# Side-chain swaps in a nanobody against a Bacteroidota SPOR domain-containing protein

The target is a SPOR domain-containing protein from Bacteroidota, possibly just one domain of it: MRTIFFSFVFVWFSLVGLSQNAALKAELIKESNQYYKILPNGNVEFSFYLQGIQSKTQADNLEKYIRGYRGVEEFNLTFDATKNEYKAIGTFYSSANWSYFKYMFKIMKVEQVLKDNQWNSLDQINNL

The starting nanobody, numbered sequentially like the target: EVQLVESGGGLVQAGGSLRLSCVASGITIATTRMAWYRQPPGNERDWVATIVGDKTYYADSVKGRFTVSRDNAKNTLYLQMNSLEPEDTATYYCWDANNNIWGQGTLVTVSS

Here is the predicted structure of the unmutated complex.
């Protein structure tokens, strides 16, 4: 009886871990030849689509987790029914650049980024 | 190696003007997102102005008084500061956003 409970606990963590360890992918949005916007207050708006989010609960948890990081003014994940994907819209401090966004992608478990119709690992992109 | 060197700081009376320069090497300023920041004594760095492409952006506290510009032939970023106030007293830094490189800063002191 106790061995079965211990095994179920390990199996449950393994299954949840495998599901949550699935790499996410980001699709960058390019407007007016830019991947980000400079807002009137100097802060940076960065938006992208996320592939691999499996539930609203996962999106809500990620949203709250990212909002806790330094340099994040706002971060929202909204389901886009047209693309069947979540859209991220983030506002970051004025010093945000690719080095900062690369760090944020790593903590989101994003391993692949679509840029200029080509999939890239994070380390293949030098700047935006 | 990318290097940014600011100059033009000094002591000025309120209502006065100064022009700061940031000479860049190792990059082409024309194609780089560049910004000015300032750090008042005992405070954190504050954003002042950004230039990217043909667009410029200013903090509300400096809008209408400060102008960011560049001379691509000299690979130099400028900050023209007019109608200076004592609260403009700070060390001013230029920043290359693409390479995340900061200059050493130039001190501006505005006396009342």
């Amino acid at each position: 009886m106790r061995t079965i409970f211990f095994s179920f606990v390990f199996v449950w963590f393994s299954l949840v871990g495998l599901s949550q360890n699935a790499a996410l992918k980001a699709e960058l949005i390019k407007e007016s030849n830019q991947y980000y916007k400079i807002l009137p207050n100097g802060n940076v708006e960065f938006s992208f689509y996320l592939q691999g989010i499996q539930s609203k609960t996962q999106a809500d948890n990620l949203e709250k987790y990212i909002r806790g990081y330094r340099g994040v003014e706002e971060f929202n994940l909204t389901f886009d029914a047209t693309k069947n994907e979540y859209k991220a819209i983030g506002t970051f401090y004025s010093s945000a650049n690719w080095s900062y966004f690369k760090y944020m992608f790593k903590i989101m478990k994003v391993e692949q980024v679509l840029k200029d119709n080509q999939w890239n690992s994070l380390d293949q992109i030098n700047n935006l | 190696e990318v290097q940014l060197v600011e100059s033009g700081g000094g002591l000025v009376q309120a209502g006065g003007s100064l022009r700061l320069s940031c000479v860049a090497s190792g990059i082409t300023i024309a194609t780089t997102r560049m910004a000015w920041y300032r750090q008042p004594p005992g405070n954190e760095r504050d954003w002042v102005a950004t230039i990217v492409g043909d667009k410029t952006y200013y903090a509300d506290s400096v809008k209408g008084r400060f102008t960011v510009s560049r001379d691509n032939a000299k690979n130099t970023l400028y900050l023209q500061m007019n109608s200076l106030e004592p609260e403009d007293t700070a060390t001013y830094y230029c920043w290359d956003a693409n390479n995340n490189i900061w200059g050493q800063g130039t001190l501006v002191t505005v006396s009342s």

All structures here are computed, and every reported effect rests on a prediction of the interface rather than a measurement.

Mutant 1. The nanobody receives phenylalanine in place of Val52, a CDR2 residue that only grazes the target's Gln34 and Ile38. The mutant is predicted to bind more tightly and becomes the parent sequence. Phe52 rests against Gln34, Tyr36 and Ile38, and the binder's Arg33 gains a hydrogen bond to Tyr36. The larger side chain probably covers a partly hydrophobic patch that valine can hardly reach.

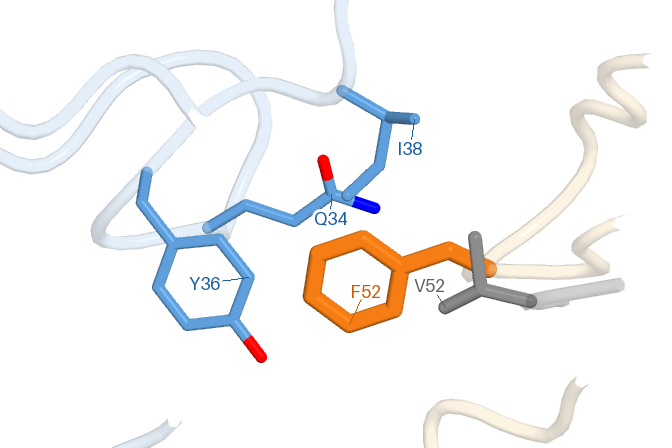
Phenylalanine in place of Val52 near the target's Gln34, Tyr36 and Ile38, with the old side chain gray, the new one orange and target residues blue. Only one of the repeated predictions is pictured each time, with dashes for its possible hydrogen bonds; only those that persist from model to model count as bonds in the text.

Mutant 2. Aspartate goes in place of Arg33 in CDR1. The arginine lies against the target's Tyr36 and Ile38 and hydrogen-bonds to Tyr36 and the Ala96 backbone. The modelled interaction gets much weaker, so the parent sequence stays. No reliable binding arrangement emerges. Aspartate is short and negatively charged, and likely cannot replace arginine's reach or its hydrogen-bond donors.

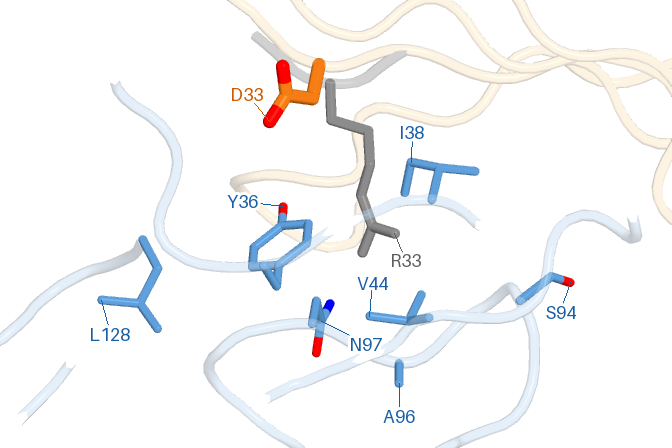
Aspartate in place of Arg33, overlaid on the parent's pose near the target's Tyr36, Ile38 and Ala96.

Mutant 3. This mutant has leucine in place of Gly53, a CDR2 residue in marginal contact with the target's Gln34. The swap is predicted to impair binding severely and is dropped. The complex can no longer be modelled with confidence. So slight a contact explains little, but the loop may need glycine's small size or its freedom to adopt unusual backbone angles.

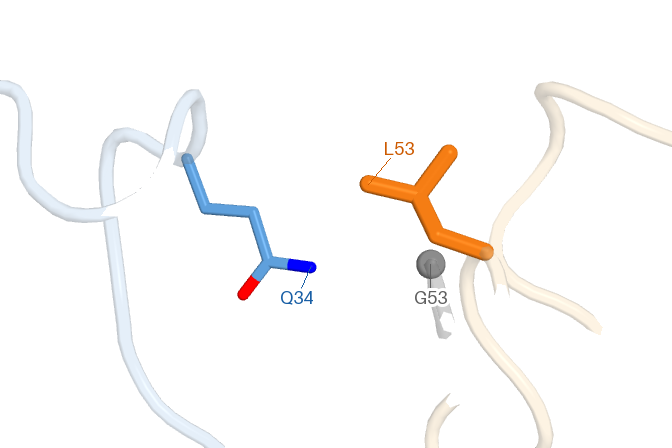
Leucine in place of Gly53, overlaid on the parent's pose beside the target's Gln34.

Mutant 4. Two swaps come together: serine in place of Lys55 in CDR2 and tyrosine in place of Asn99 in CDR3. Neither original residue touches the target consistently. The mutant is a better predicted binder, and both swaps join the parent sequence. The new residues make no lasting contact either, so the contacts leave the gain unexplained, and neither swap can be credited individually.

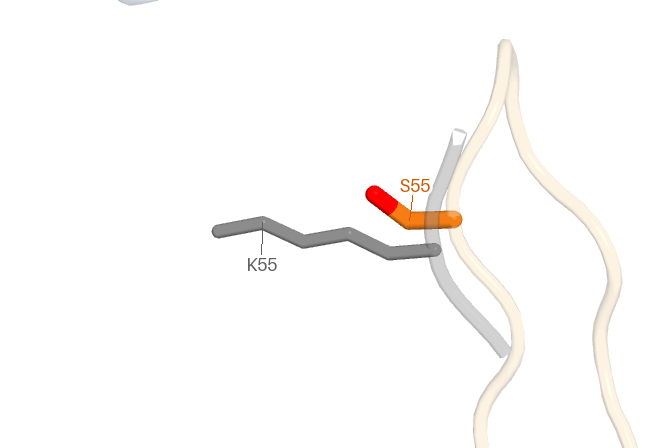
Serine in place of Lys55, with no target residue close enough to draw.

Mutant 5. Next is leucine in place of Arg33, which in the current parent sequence bonds to the backbone of the target's Ser94 as well as to Tyr36 and Ala96. This mutant is expected to be a far weaker binder and is set aside. Its position on the target is uncertain. Leucine's side chain offers a hydrophobic surface but no hydrogen bonds, suggesting that packing alone is insufficient here.

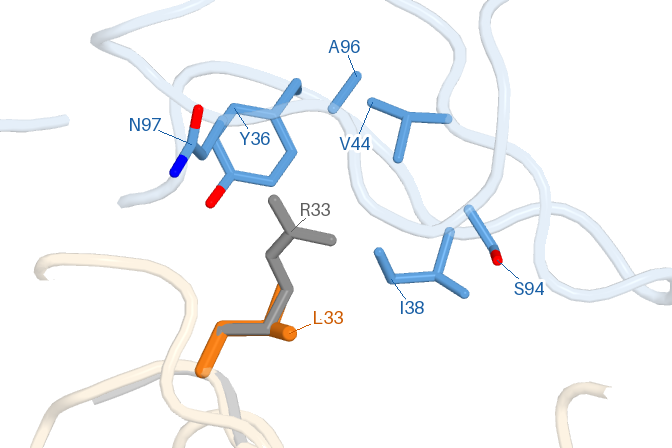
Leucine in place of Arg33, overlaid on the parent's pose near the target's Tyr36, Ile38, Ser94 and Ala96.

Mutant 6. The swap is leucine in place of Phe52, whose ring covers the target's Gln34, Tyr36 and Ile38. Predicted binding is essentially unchanged, and the parent sequence keeps phenylalanine. Leucine meets the same residues. The patch seems to accept a hydrophobic side chain longer than valine whether or not it is aromatic.

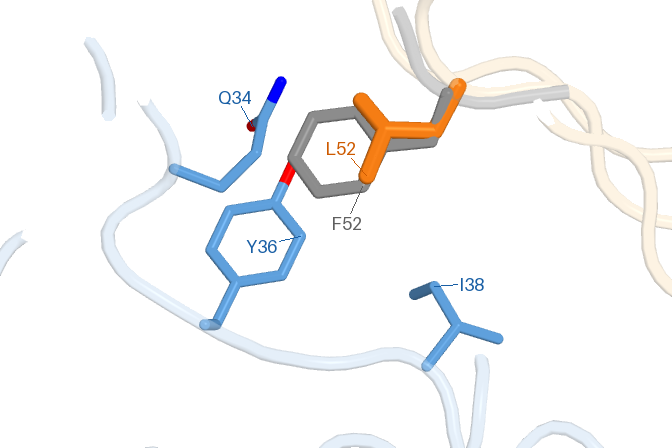
Leucine in place of Phe52 beside the target's Gln34, Tyr36 and Ile38.

Mutant 7. In CDR3, glutamine goes in place of Trp95, which leans on the target's Ser95. The mutant is predicted to bind far more weakly and is discarded. No dependable model of the complex results. Tryptophan's broad, rigid ring may provide a platform for this target loop, or support CDR3 itself, in a way that flexible, polar glutamine cannot.

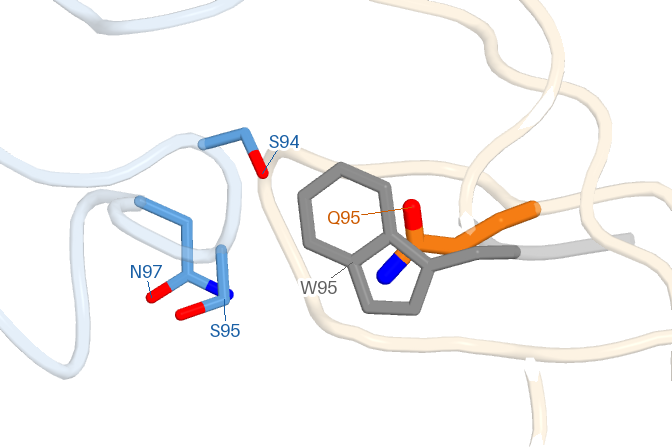
Glutamine in place of Trp95 near the target's Ser94, Ser95 and Asn97.

Mutant 8. This mutant combines threonine in place of Arg33 with phenylalanine in place of Tyr57 in CDR2. Both original residues touch the target's Ile38, and the arginine also bonds to Tyr36, Ser94 and Ala96. It is a much poorer predicted binder, and neither swap is kept. Its placement is unresolved. Losing arginine could be enough, given mutants 2 and 5, so this says little about the tyrosine's hydroxyl.

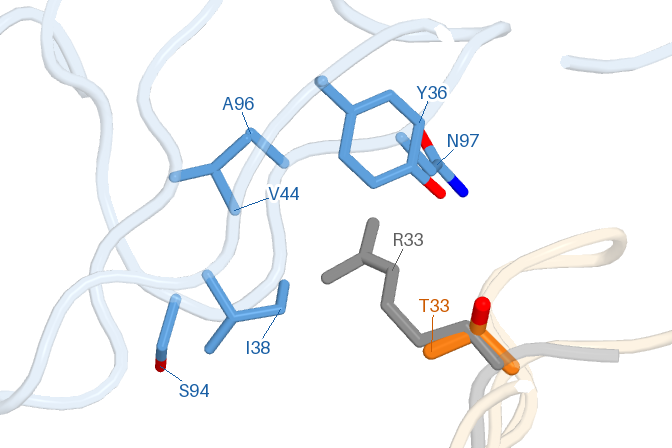
Threonine in place of Arg33, overlaid on the parent's pose near the target's Tyr36, Ile38, Ser94 and Ala96.

Mutant 9. CDR2 takes leucine in place of Gly53, which now has no regular target contact, and glycine in place of Tyr57, which sits against the target's Ile38. The modelled interaction weakens sharply, and the parent sequence stands. Leu53 reaches the target's Gln34, Gly57 only brushes Leu39 and Pro40, and the binder's Tyr58 forms a backbone-to-backbone hydrogen bond with Pro40. These additions evidently do not compensate. Uncovering Ile38 may contribute, but Leu53 alone already causes a large predicted loss.

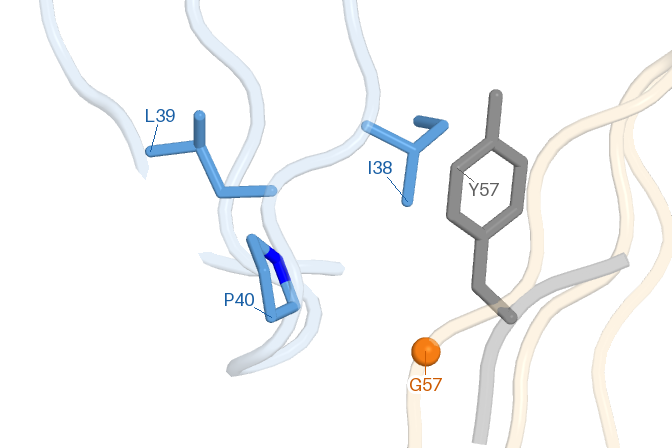
Glycine in place of Tyr57 near the target's Ile38, Leu39 and Pro40.

Mutant 10. Asparagine goes in place of the binder's Ala97, a CDR3 residue whose backbone hydrogen-bonds to the target's Asn97. The swap is predicted to impair binding and is not retained. The backbone bond survives, so the listed partner does not account for the loss. One possibility is that a larger side chain fits poorly where the two chains approach so closely.

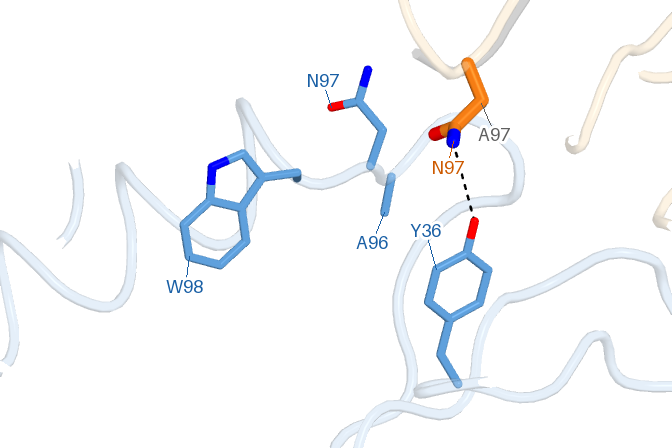
Asparagine in place of the binder's Ala97 near the target's Tyr36, Ala96, Asn97 and Trp98.

Mutant 11. One position along CDR3, aspartate goes in place of Asn98, which rests on the target's Asn127. The mutant is expected to be a stronger binder and takes over as the parent sequence. Asp98 only skims the target's Tyr36 and Asn127, so closer packing is not the explanation. As the two side chains are nearly the same shape, the negative charge or a change in loop conformation may be responsible.

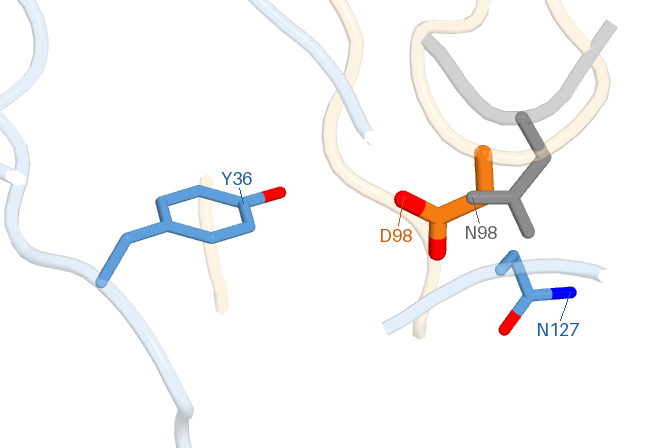
Aspartate in place of Asn98 near the target's Tyr36 and Asn127.

Mutant 12. Here the swap is leucine in place of Tyr57, the CDR2 residue lying on a target strand at Ile38. The mutant is predicted to bind more weakly, so tyrosine stays. Leucine still meets Ile38 and also touches Pro40, a reminder that an extra contact need not mean a better fit. Tyrosine's flat ring may suit this surface better than a branched chain.

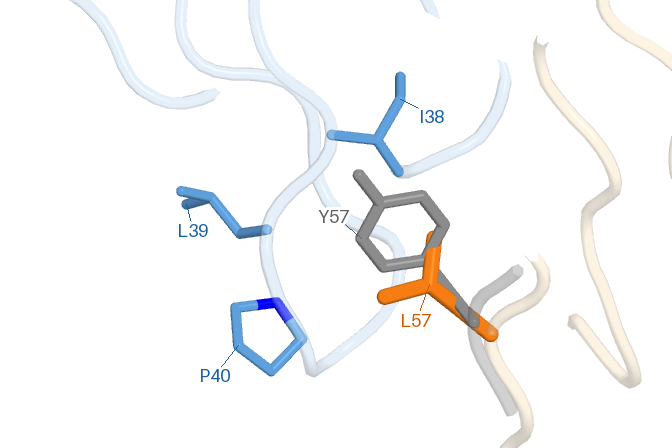
Leucine in place of Tyr57 near the target's Ile38, Leu39 and Pro40.

Mutant 13. Leucine in place of Phe52 returns, now in the parent sequence containing Asp98, where the ring still spans the target's Gln34, Tyr36 and Ile38. The modelled interaction is about as strong as before, and phenylalanine remains. This time leucine packs only against Tyr36, which hints that covering this tyrosine is the most useful part of the job.

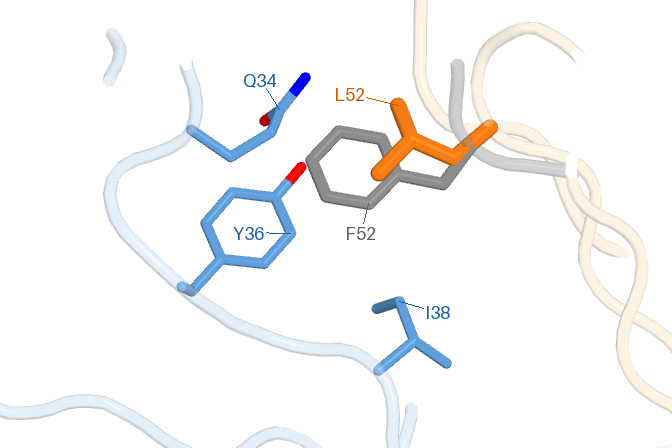
Leucine in place of Phe52 alongside the target's Gln34, Tyr36 and Ile38.

Mutant 14. The binder gets leucine in place of Arg33 and tyrosine in place of Phe52. Both original residues press on the target's Tyr36 and Ile38, with arginine adding its hydrogen bonds and phenylalanine reaching Gln34. The pair is predicted to impair binding greatly and is left behind. The docking is unreliable, as with Leu33 alone. Tyr52 does not rescue the mutant, but its own effect remains unknown.

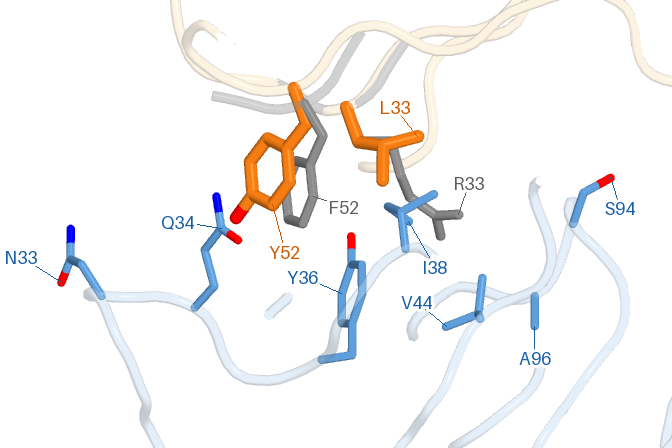
Leucine in place of Arg33 and tyrosine in place of Phe52, overlaid on the parent's pose near the target's Gln34, Tyr36, Ile38 and Ala96.

Mutant 15. Phenylalanine in place of Arg33 accompanies tyrosine in place of Phe52, again changing both residues that cover the target's Tyr36. The result is a far poorer predicted binder, and the parent sequence is unchanged. No convincing complex forms in the prediction. A phenyl ring has bulk but cannot hydrogen-bond to the target backbone as arginine does, which is the likely problem, although the swaps are not separated.

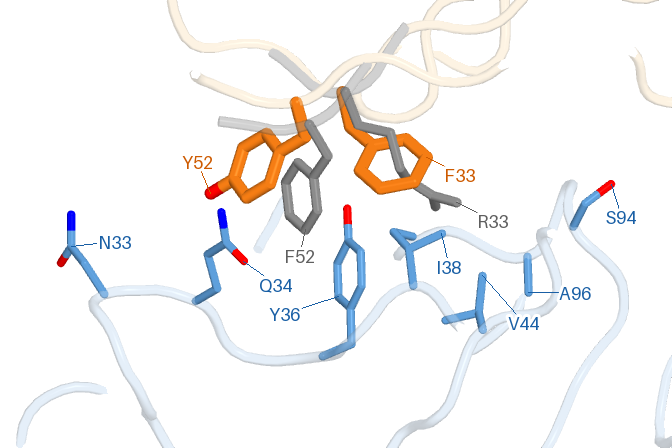
Phenylalanine in place of Arg33 and tyrosine in place of Phe52, overlaid on the parent's pose near the target's Gln34, Tyr36, Ile38 and Ala96.

Mutant 16. Aspartate goes in place of Phe52, over the patch formed by the target's Gln34, Tyr36 and Ile38. The modelled interaction gets weaker, and the swap is not adopted. Asp52 hydrogen-bonds to Gln34 and Tyr36, but the ring's packing is gone. So are the bonds from the binder's Arg33 to Tyr36 and from its Asn100 to the target's Asn97. Burying a charge costs favorable contact with water, and the new bonds probably cannot repay both that and the lost interactions.

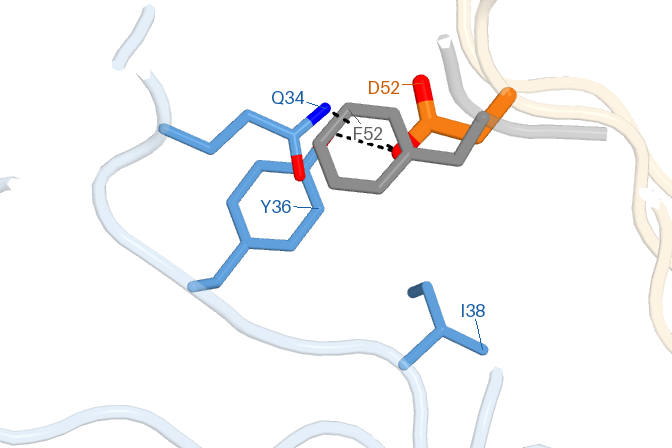
Aspartate in place of Phe52 beside the target's Gln34, Tyr36 and Ile38.

Mutant 17. This mutant carries leucine in place of the binder's Ala97, whose backbone bonds to the target's Asn97. It is expected to be a much weaker binder, so alanine stays. The backbone bond persists, leucine touches the target's Ser95, and the binder's Tyr57 picks up Leu39. However, the binder's Arg33 loses its bond to Tyr36, and its Trp95 no longer rests on Asn97. Together with mutant 10, this suggests that extra bulk here, polar or nonpolar, unsettles the fit.

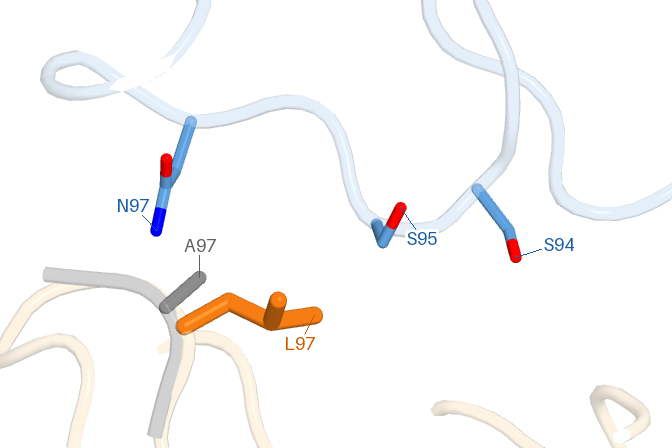
Leucine in place of the binder's Ala97 near the target's Ser94, Ser95 and Asn97.

Mutant 18. Serine goes in place of Arg33 and asparagine in place of Phe52, the residues that share the target's Tyr36 and Ile38. The mutant is predicted to bind much more weakly and is not carried forward. Where it would sit on the target is unclear. Both replacements can hydrogen-bond, but serine is probably too short to reach arginine's partners, and asparagine offers little hydrophobic cover. Their separate costs are unknown.

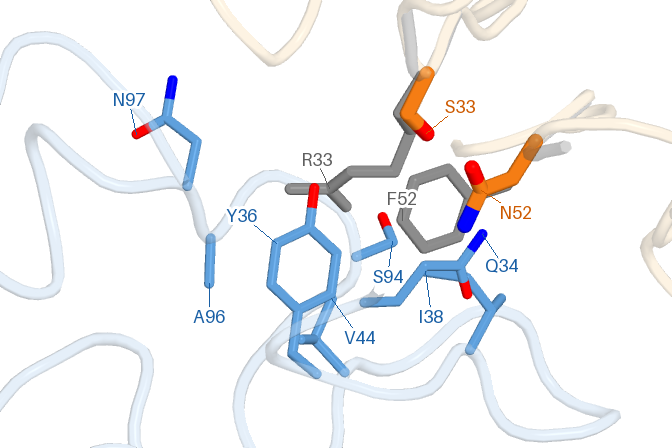
Serine in place of Arg33 and asparagine in place of Phe52, overlaid on the parent's pose near the target's Gln34, Tyr36, Ile38 and Ala96.

Mutant 19. Leucine in place of Arg33 is tested alone in the parent sequence containing Asp98. The arginine still ties the target's Tyr36 and Ile38 to the backbone of Ser94 and Ala96. The modelled interaction gets far weaker, and arginine is retained. Again no trustworthy arrangement appears, so the gain from Asp98 apparently does not make this bridge dispensable.

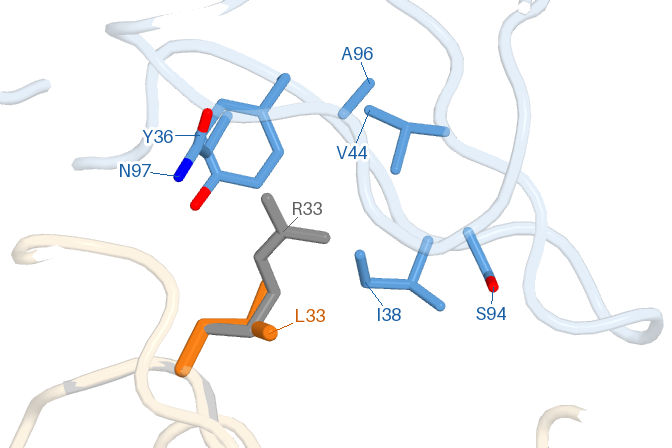
Leucine in place of Arg33, superimposed on the parent's pose near the target's Tyr36, Ile38, Ser94 and Ala96.

The best design overall is mutant 11, which carries Phe52, Ser55, Asp98 and Tyr99. It has a confidently modelled interface and is predicted to bind far more tightly than the starting nanobody.

Its sequence: EVQLVESGGGLVQAGGSLRLSCVASGITIATTRMAWYRQPPGNERDWVATIFGDSTYYADSVKGRFTVSRDNAKNTLYLQMNSLEPEDTATYYCWDADYNIWGQGTLVTVSS

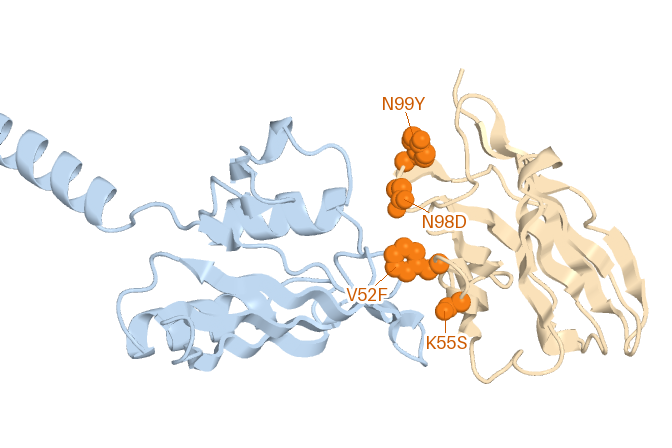
The whole final complex, with the target pale blue, the binder pale orange and side chains that differ from the start shown as orange spheres.

The predictions favor a binder that grips two parts of this target at once: the patch around Tyr36 and Ile38, and the loop from Ser94 to Asn97. Arginine at binder position 33 links them with a long side chain that both packs and donates hydrogen bonds. Every mutant lacking it shows a large predicted loss. On the patch, the preference is for a sizeable hydrophobic residue at binder position 52, either phenylalanine or leucine, and for tyrosine at 57.

Against the target loop, the predictions favor the binder's broad Trp95 and small Ala97, with its Asn100 adding a hydrogen bond to the target's Asn97. In the framework, Tyr37 bonds to the target's Ser94 and Ser95, while Trp47 rests on Asn41, Gly42 and Ser94. Asn100, Tyr37 and Trp47 are never swapped, so their importance is inferred from contacts alone. At the margins, Gly53, Asp98 and the Ser55 and Tyr99 pair are favored for reasons the contacts do not reveal.

The changes these predictions discourage are removing Arg33 or the ring of Trp95, adding bulk at binder positions 53 or 97, shrinking Tyr57, and trading hydrophobic cover at 52 for a negative charge, even one that makes new hydrogen bonds.